# Nanobody substitutions against a Glutamicibacter dTMP kinase

The starting design was a nanobody modelled against the dTMP kinase of Glutamicibacter. All structures and binding effects described here were predicted by computer, and none was measured in a laboratory.

Target sequence: MTQHNQSALTAPTASTSTHGCLVLLGMDGAGKSTAATALTEQLRAAGYAAVPRANPAGRRWLERYLEGRRSLLPVRWQDAIETSIRALNAVFTWLLAGFFPGWVVSDRHLFCQLALRRVRGLADGPWLEAAARGVLGSARVVVLDVDPFVALARVRARGEDEETLSYLMASRLEYLRLAKAYGWPVIDAGAEPTLVLERLRELMGT

Starting nanobody: QVQLQESGGGLVQAGGSLRLSCAASGSTIGNLVAGWYRQAPGKQREFVAISYYDISMYAGSVKGRFTISRDNAKNTVYLQMNSLEPEDTAVYYCNVLKGYSQYWGQGTQVTVSA

Residues are numbered sequentially along each chain, without an antibody numbering scheme.

The nanobody sat on a largely helical surface. Its framework residues Y37 and F47, with I50 and M57 of CDR2, covered target L165, S166 and M169, while V33 of CDR1 touched target A170. Also in CDR2, Y52 hydrogen bonded to target E174, and I55 lay against target L173 and R177. From CDR3, N95 hydrogen bonded to target S166, L97 met target Y167, and G99 and Y100 engaged target R120.

Each design was made from, and compared with, the best sequence so far, called the parent sequence.

## L to F at position 32

Changing L to F at position 32 in CDR1 gave a design that ranked lower than the parent sequence. The leucine had only grazed target R120 and G121, whereas the phenylalanine rested against both. Nearby, binder Y52 gained a hydrogen bond to the backbone of target R118 but lost contact with target L173. The larger ring may have shifted CDR2 unfavorably, and L32 was kept.

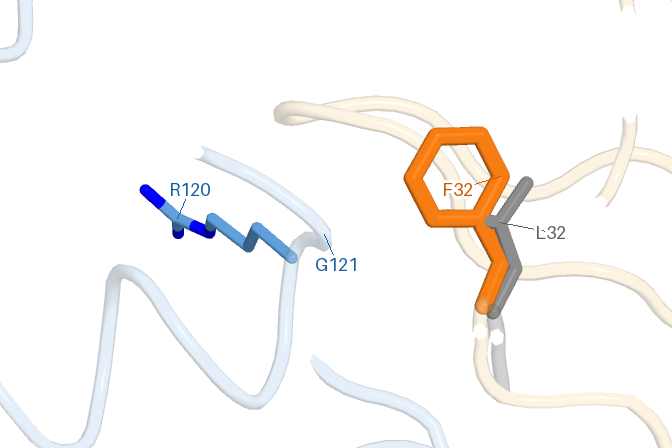
L to F at position 32 beside target R120 and G121, with the old side chain in gray, the new one in orange and target residues in blue. Here and below, any dashes link polar atoms that lie close in one sampled model; some don't hold up in repeat predictions, and the text doesn't count them.

## Y to S at position 100

The substitution of Y to S at position 100 in CDR3 left the ranking about the same. The tyrosine had lain against target V75, Q78, E82 and R120, hydrogen bonding to E82, R120 and the backbone of D79. The much smaller serine only brushed target V75, Q78 and R120. The contacts do not explain why so large a loss cost so little, but the result suggested that the tyrosine contributed less than its appearance implied. The parent sequence was unchanged.

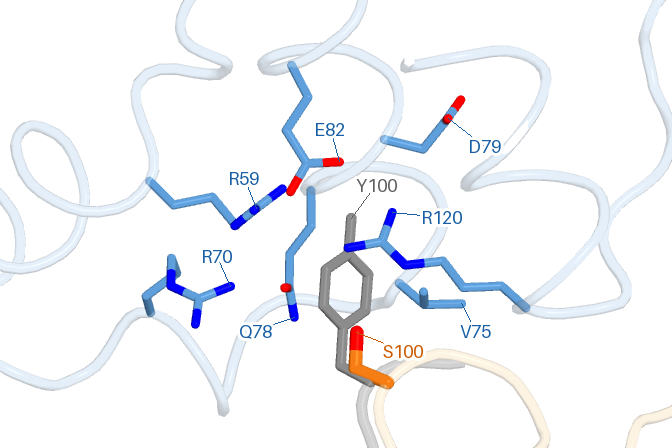
Y to S at position 100, with target V75, Q78, D79, E82 and R120 among the residues shown.

## Y to T at position 52 and Y to L at position 100

Combining Y to T at position 52 with Y to L at position 100 was expected to reduce affinity sharply. No reliable binding arrangement emerged, so the new contacts could not be read. In the parent sequence, Y52 had spanned target R118, V119, L173 and E174, a reach that threonine lacks. Because position 100 had tolerated serine, position 52 was the likelier cause, although it was not changed alone. Both substitutions were dropped.

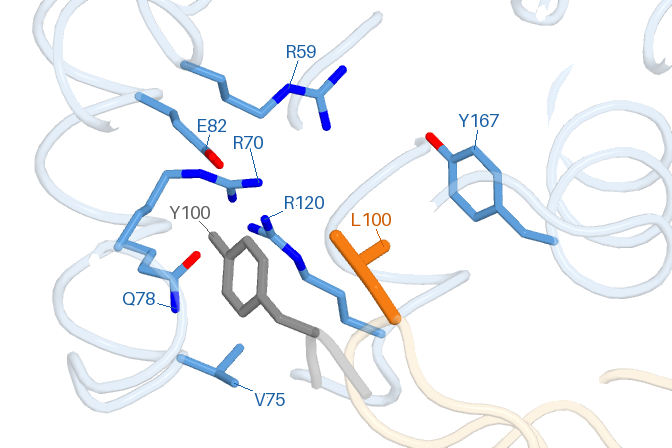
Y to L at position 100, shown with target residues including V75, Q78, E82 and R120.

## D to E at position 54 and G to Y at position 99

A design with D to E at position 54 in CDR2 and G to Y at position 99 in CDR3 ranked higher. Neither acidic residue at position 54 made steady contact with the target. At position 99, tyrosine preserved the glycine's backbone hydrogen bond with target R120 and added a ring against target V75 and L122. Covering these hydrophobic side chains was a plausible source of the gain, though the two substitutions were not separated. Both entered the parent sequence.

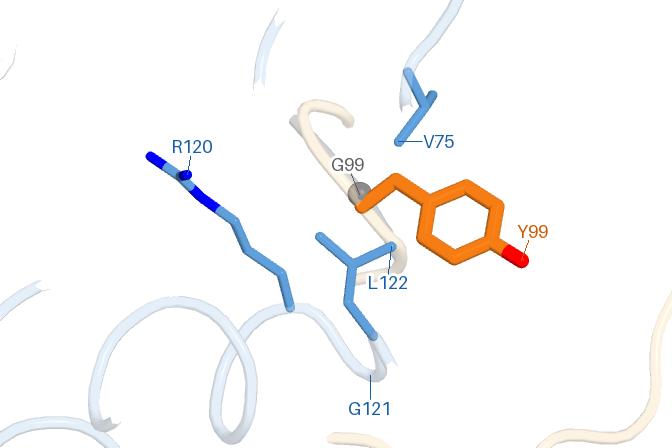
G to Y at position 99, next to target V75, R120, G121 and L122.

## Y to H at position 52

On its own, Y to H at position 52 was expected to enhance affinity. The tyrosine had touched target A170, L173 and E174, hydrogen bonding to E174 and the backbone of R118. Histidine kept the bond to target E174 and the contact with L173, and it lay against R118. Binder Y53 now reached target R118 and R177, and binder I50 reached target A170, while binder Y100 lost its contacts with target D79 and E82.

A smaller ring that could still donate a hydrogen bond may have let CDR2 settle more closely. H52 was carried forward.

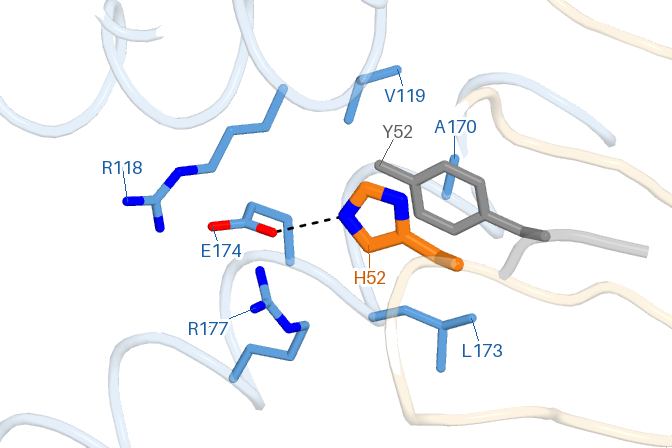
Y to H at position 52 among target R118, V119, A170, L173, E174 and R177.

## V to I at position 33 and I to Y at position 50

The ranking fell steeply with V to I at position 33 in CDR1 and I to Y at position 50 in CDR2. Both larger residues added contact with target S166, with I33 still touching target V119 and A170 and Y50 still touching target M169 and A170. However, binder H52 lost its contacts with target R118 and L173 and its hydrogen bond to E174. The combined bulk probably displaced the histidine, and neither substitution was retained.

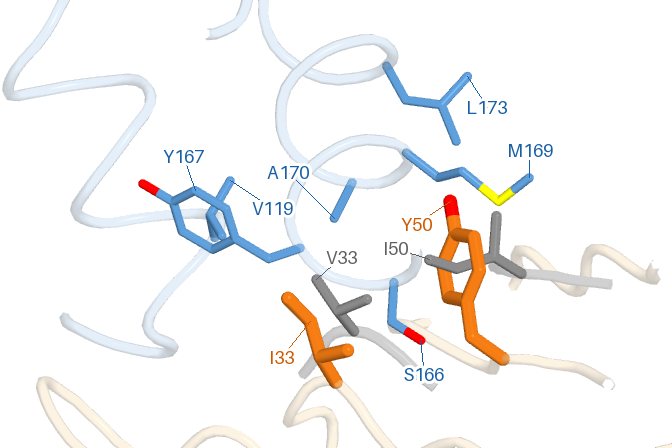
V to I at position 33 and I to Y at position 50, near target V119, S166, M169 and A170.

## Y to K at position 53

Replacing Y with K at position 53 in CDR2 made no appreciable difference to predicted affinity. The tyrosine had rested on target R118 and R177. Lysine formed a salt bridge with target E174 and still touched R177, but it brought a positive charge close to both arginines. Attraction and repulsion may have roughly cancelled, and Y53 stayed.

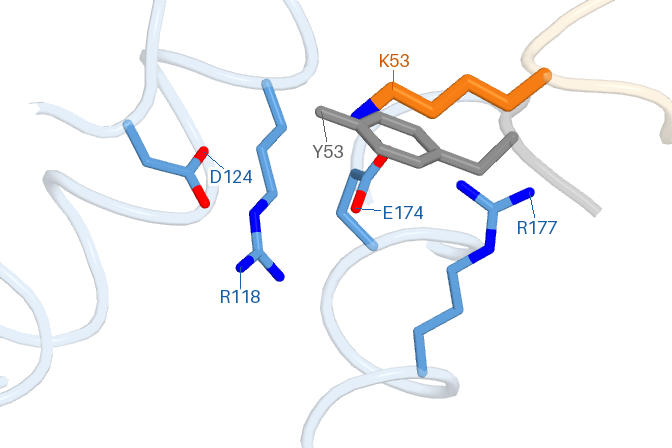
Y to K at position 53, with target R118, D124, E174 and R177.

## Y to R at position 99

With Y to R at position 99, the design ranked below the parent sequence. Arginine kept the backbone hydrogen bond with target R120 and the contact with V75, but no longer covered L122. Farther away, binder Y37 and N95 lost their hydrogen bonds to target S166. A flexible, charged side chain seemed to suit this hydrophobic patch less well than a ring, so Y99 remained.

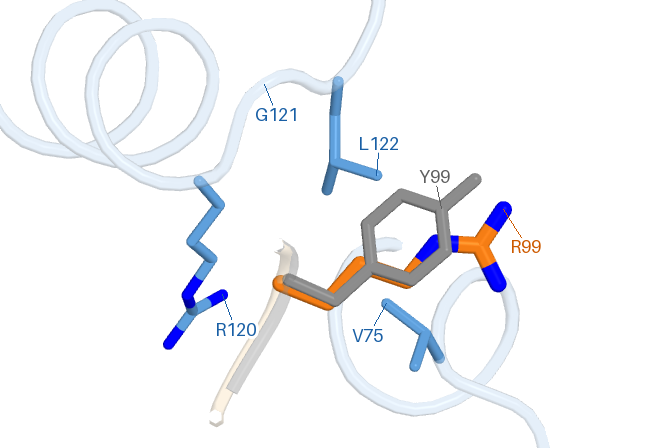
Y to R at position 99 beside target V75, R120, G121 and L122.

## L to V at position 32 and E to P at position 54

Together, L to V at position 32 and E to P at position 54 were expected to reduce affinity. The shorter valine lost the leucine's faint contact with target R120 and only grazed G121. In the parent sequence, E54 had by now formed a salt bridge with target R177, a residue that proline hardly reached. Losing that charge pair, or constraining the CDR2 backbone, could explain the decline, but the valine may also have contributed. The pair was discarded.

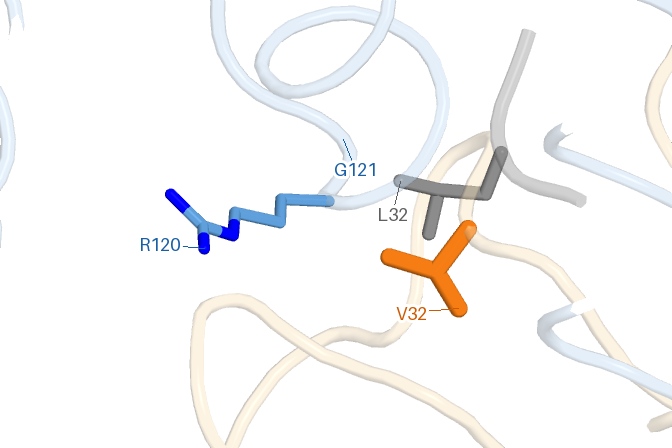
L to V at position 32, near target R120 and G121.

## L to I at position 97 and Q to M at position 102

Two CDR3 substitutions, L to I at position 97 and Q to M at position 102, ranked about level with the parent sequence. Isoleucine kept the leucine's contact with target S166 and added Y167. Methionine gave up the glutamine's contact with target T164 and also lay against S166 and Y167. This rearranged nonpolar contact brought no evident net benefit, and neither substitution was adopted.

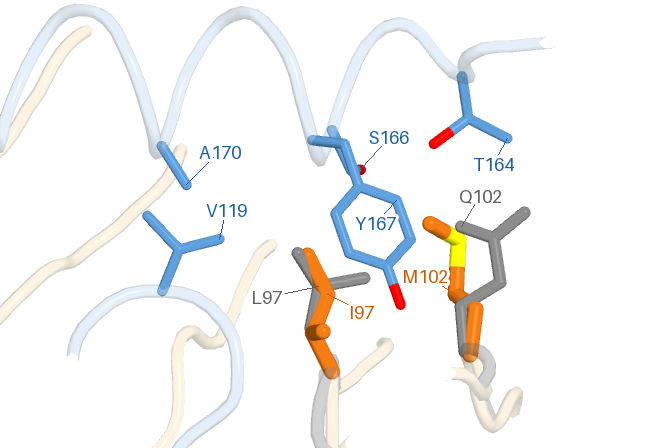
L to I at position 97 and Q to M at position 102, with target residues including T164, S166 and Y167.

## I to L at position 50 and K to F at position 98

The design carrying I to L at position 50 and K to F at position 98 in CDR3 ranked lower. Leucine touched target S166 and M169, where isoleucine had touched M169 and A170. The lysine had skimmed target R120, and phenylalanine found no steady partner. Binder V33 also lost target V119, and binder H52 lost target R118. Altered branching at position 50 may have disturbed its neighbors, though an unpartnered hydrophobic ring could also have been costly. The parent sequence stood.

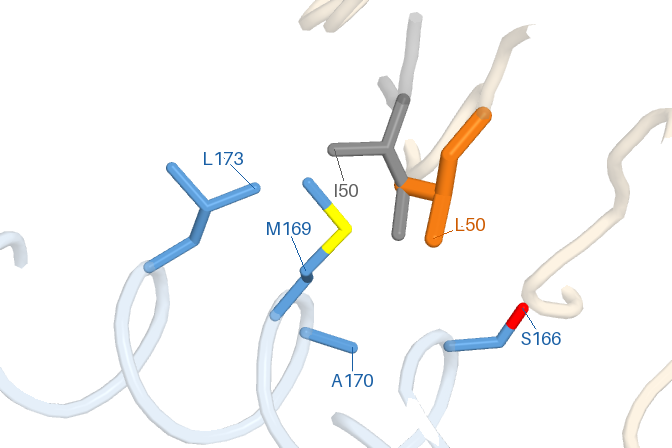
I to L at position 50, facing target S166, M169, A170 and L173.

## L to V at position 97

Shortening L to V at position 97 was expected to reduce affinity. Leucine had sat against target S166, whereas valine made only glancing contact with target V119, S166 and Y167. Given that isoleucine had been tolerated in a paired substitution, valine was probably too small to fill the space. L97 was kept.

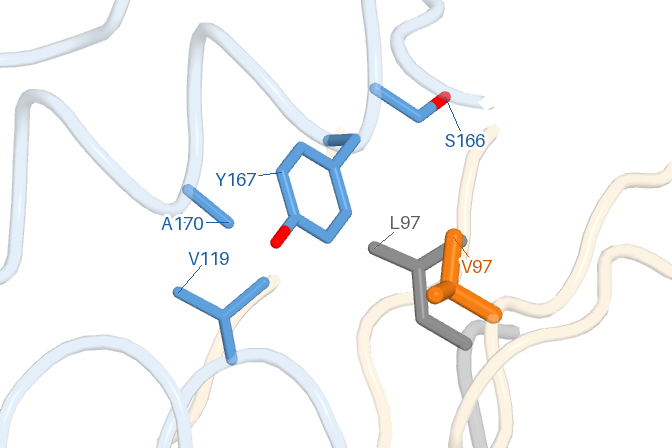
L to V at position 97 among target V119, S166, Y167 and A170.

## I to L at position 55 and Q to E at position 102

Pairing I to L at position 55 in CDR2 with Q to E at position 102 raised the ranking. Leucine touched target L173 and R177, just as isoleucine had. Glutamate kept the glutamine's contact with target T164 and added a hydrogen bond to it, a role that suits a carboxylate as a strong acceptor. That bond was the most visible gain, although a better fit of the leucine could not be excluded. Both substitutions joined the parent sequence.

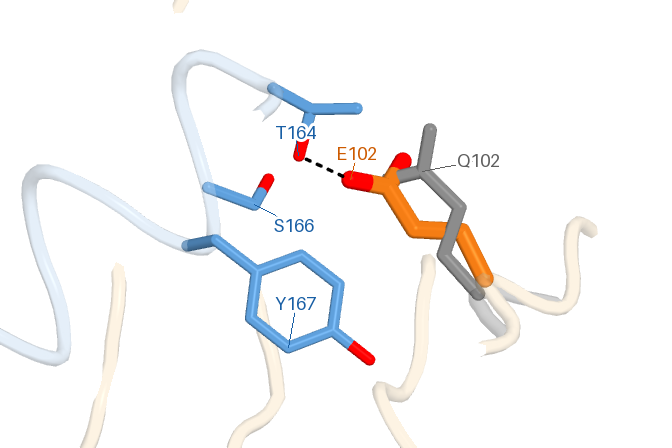
Q to E at position 102, with target T164, S166 and Y167.

## I to F at position 50 and S to V at position 101

Introducing I to F at position 50 and S to V at position 101 in CDR3 produced a design that ranked far lower. Neither residue at position 101 made steady target contact. Phenylalanine kept the isoleucine's contact with target M169, left S166 and reached A170 and L173. Meanwhile, binder V33 and H52 both lost target V119, and binder L32 lost target G121. As with tyrosine, a ring at position 50 seemed to push neighboring residues away, although again it was not tested alone. Neither substitution was kept.

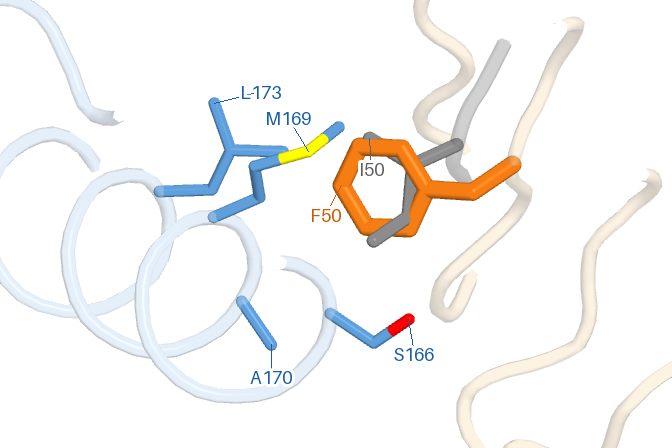
I to F at position 50, against the target helix bearing S166, M169, A170 and L173.

## Y to W at position 99 and Y to L at position 100

Predicted affinity was essentially unchanged by Y to W at position 99 with Y to L at position 100. Tryptophan reproduced the tyrosine's contacts with target V75 and L122 and its backbone hydrogen bond with R120. At position 100, leucine touched only target V75, giving up the tyrosine's hydrogen bonds to Q78 and R120. This tolerance strengthened the inference that threonine at position 52 had caused the earlier steep drop. The parent sequence was retained.

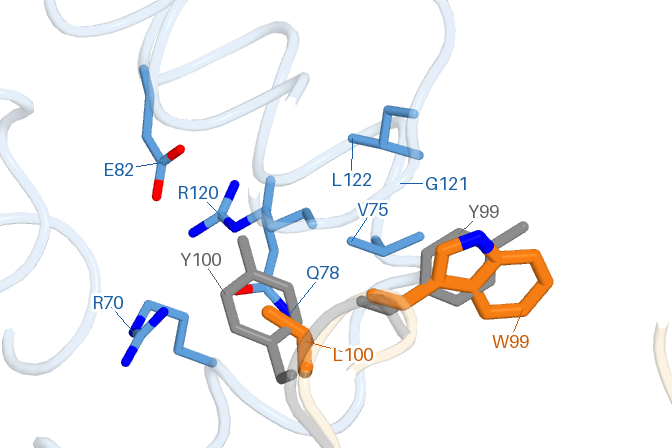
Y to W at position 99 and Y to L at position 100, with target residues including V75, Q78, R120 and L122.

## The final design

The best design carried Y to H at position 52, D to E at position 54, I to L at position 55, G to Y at position 99 and Q to E at position 102. It ranked far higher than the starting design, and its interface was predicted with confidence.

Final nanobody: QVQLQESGGGLVQAGGSLRLSCAASGSTIGNLVAGWYRQAPGKQREFVAISHYELSMYAGSVKGRFTISRDNAKNTVYLQMNSLEPEDTAVYYCNVLKYYSEYWGQGTQVTVSA

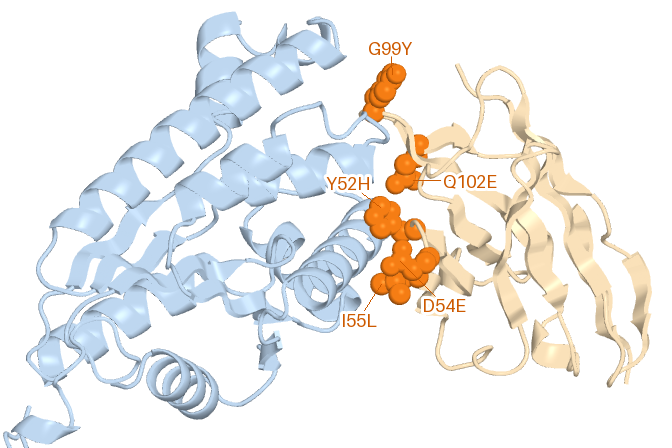
The whole final complex, with the target in pale blue, the nanobody in pale orange and side chains that differ from the start as orange spheres.

## What the predictions favor at this target

The predictions favored a close fit along the target helix from S166 to R177. At binder position 52, that meant a compact polar ring, histidine, hydrogen bonding to target E174. Modest aliphatic residues, V33 and I50, suited the surface around target V119, M169 and A170. Binder Y37 and N95 supplied hydrogen bonds to target S166, and position 97 appeared to need a side chain as large as leucine or isoleucine.

In CDR3, the predictions favored an aromatic residue at position 99 over target V75 and L122, with its backbone bonded to target R120. Position 100 was permissive despite its extensive contacts. The best design also placed glutamates at positions 54 and 102, facing target R177 and T164, and leucine at position 55 against target L173, although each arrived with a second substitution.

The changes to avoid were phenylalanine at position 32, valine at 97 and arginine at 99. On the evidence of paired substitutions, the predictions also disfavored replacing I50, especially with a ring, placing threonine at 52 and placing proline at 54. Added bulk that gained local contacts was repeatedly a poor trade when neighboring residues lost theirs.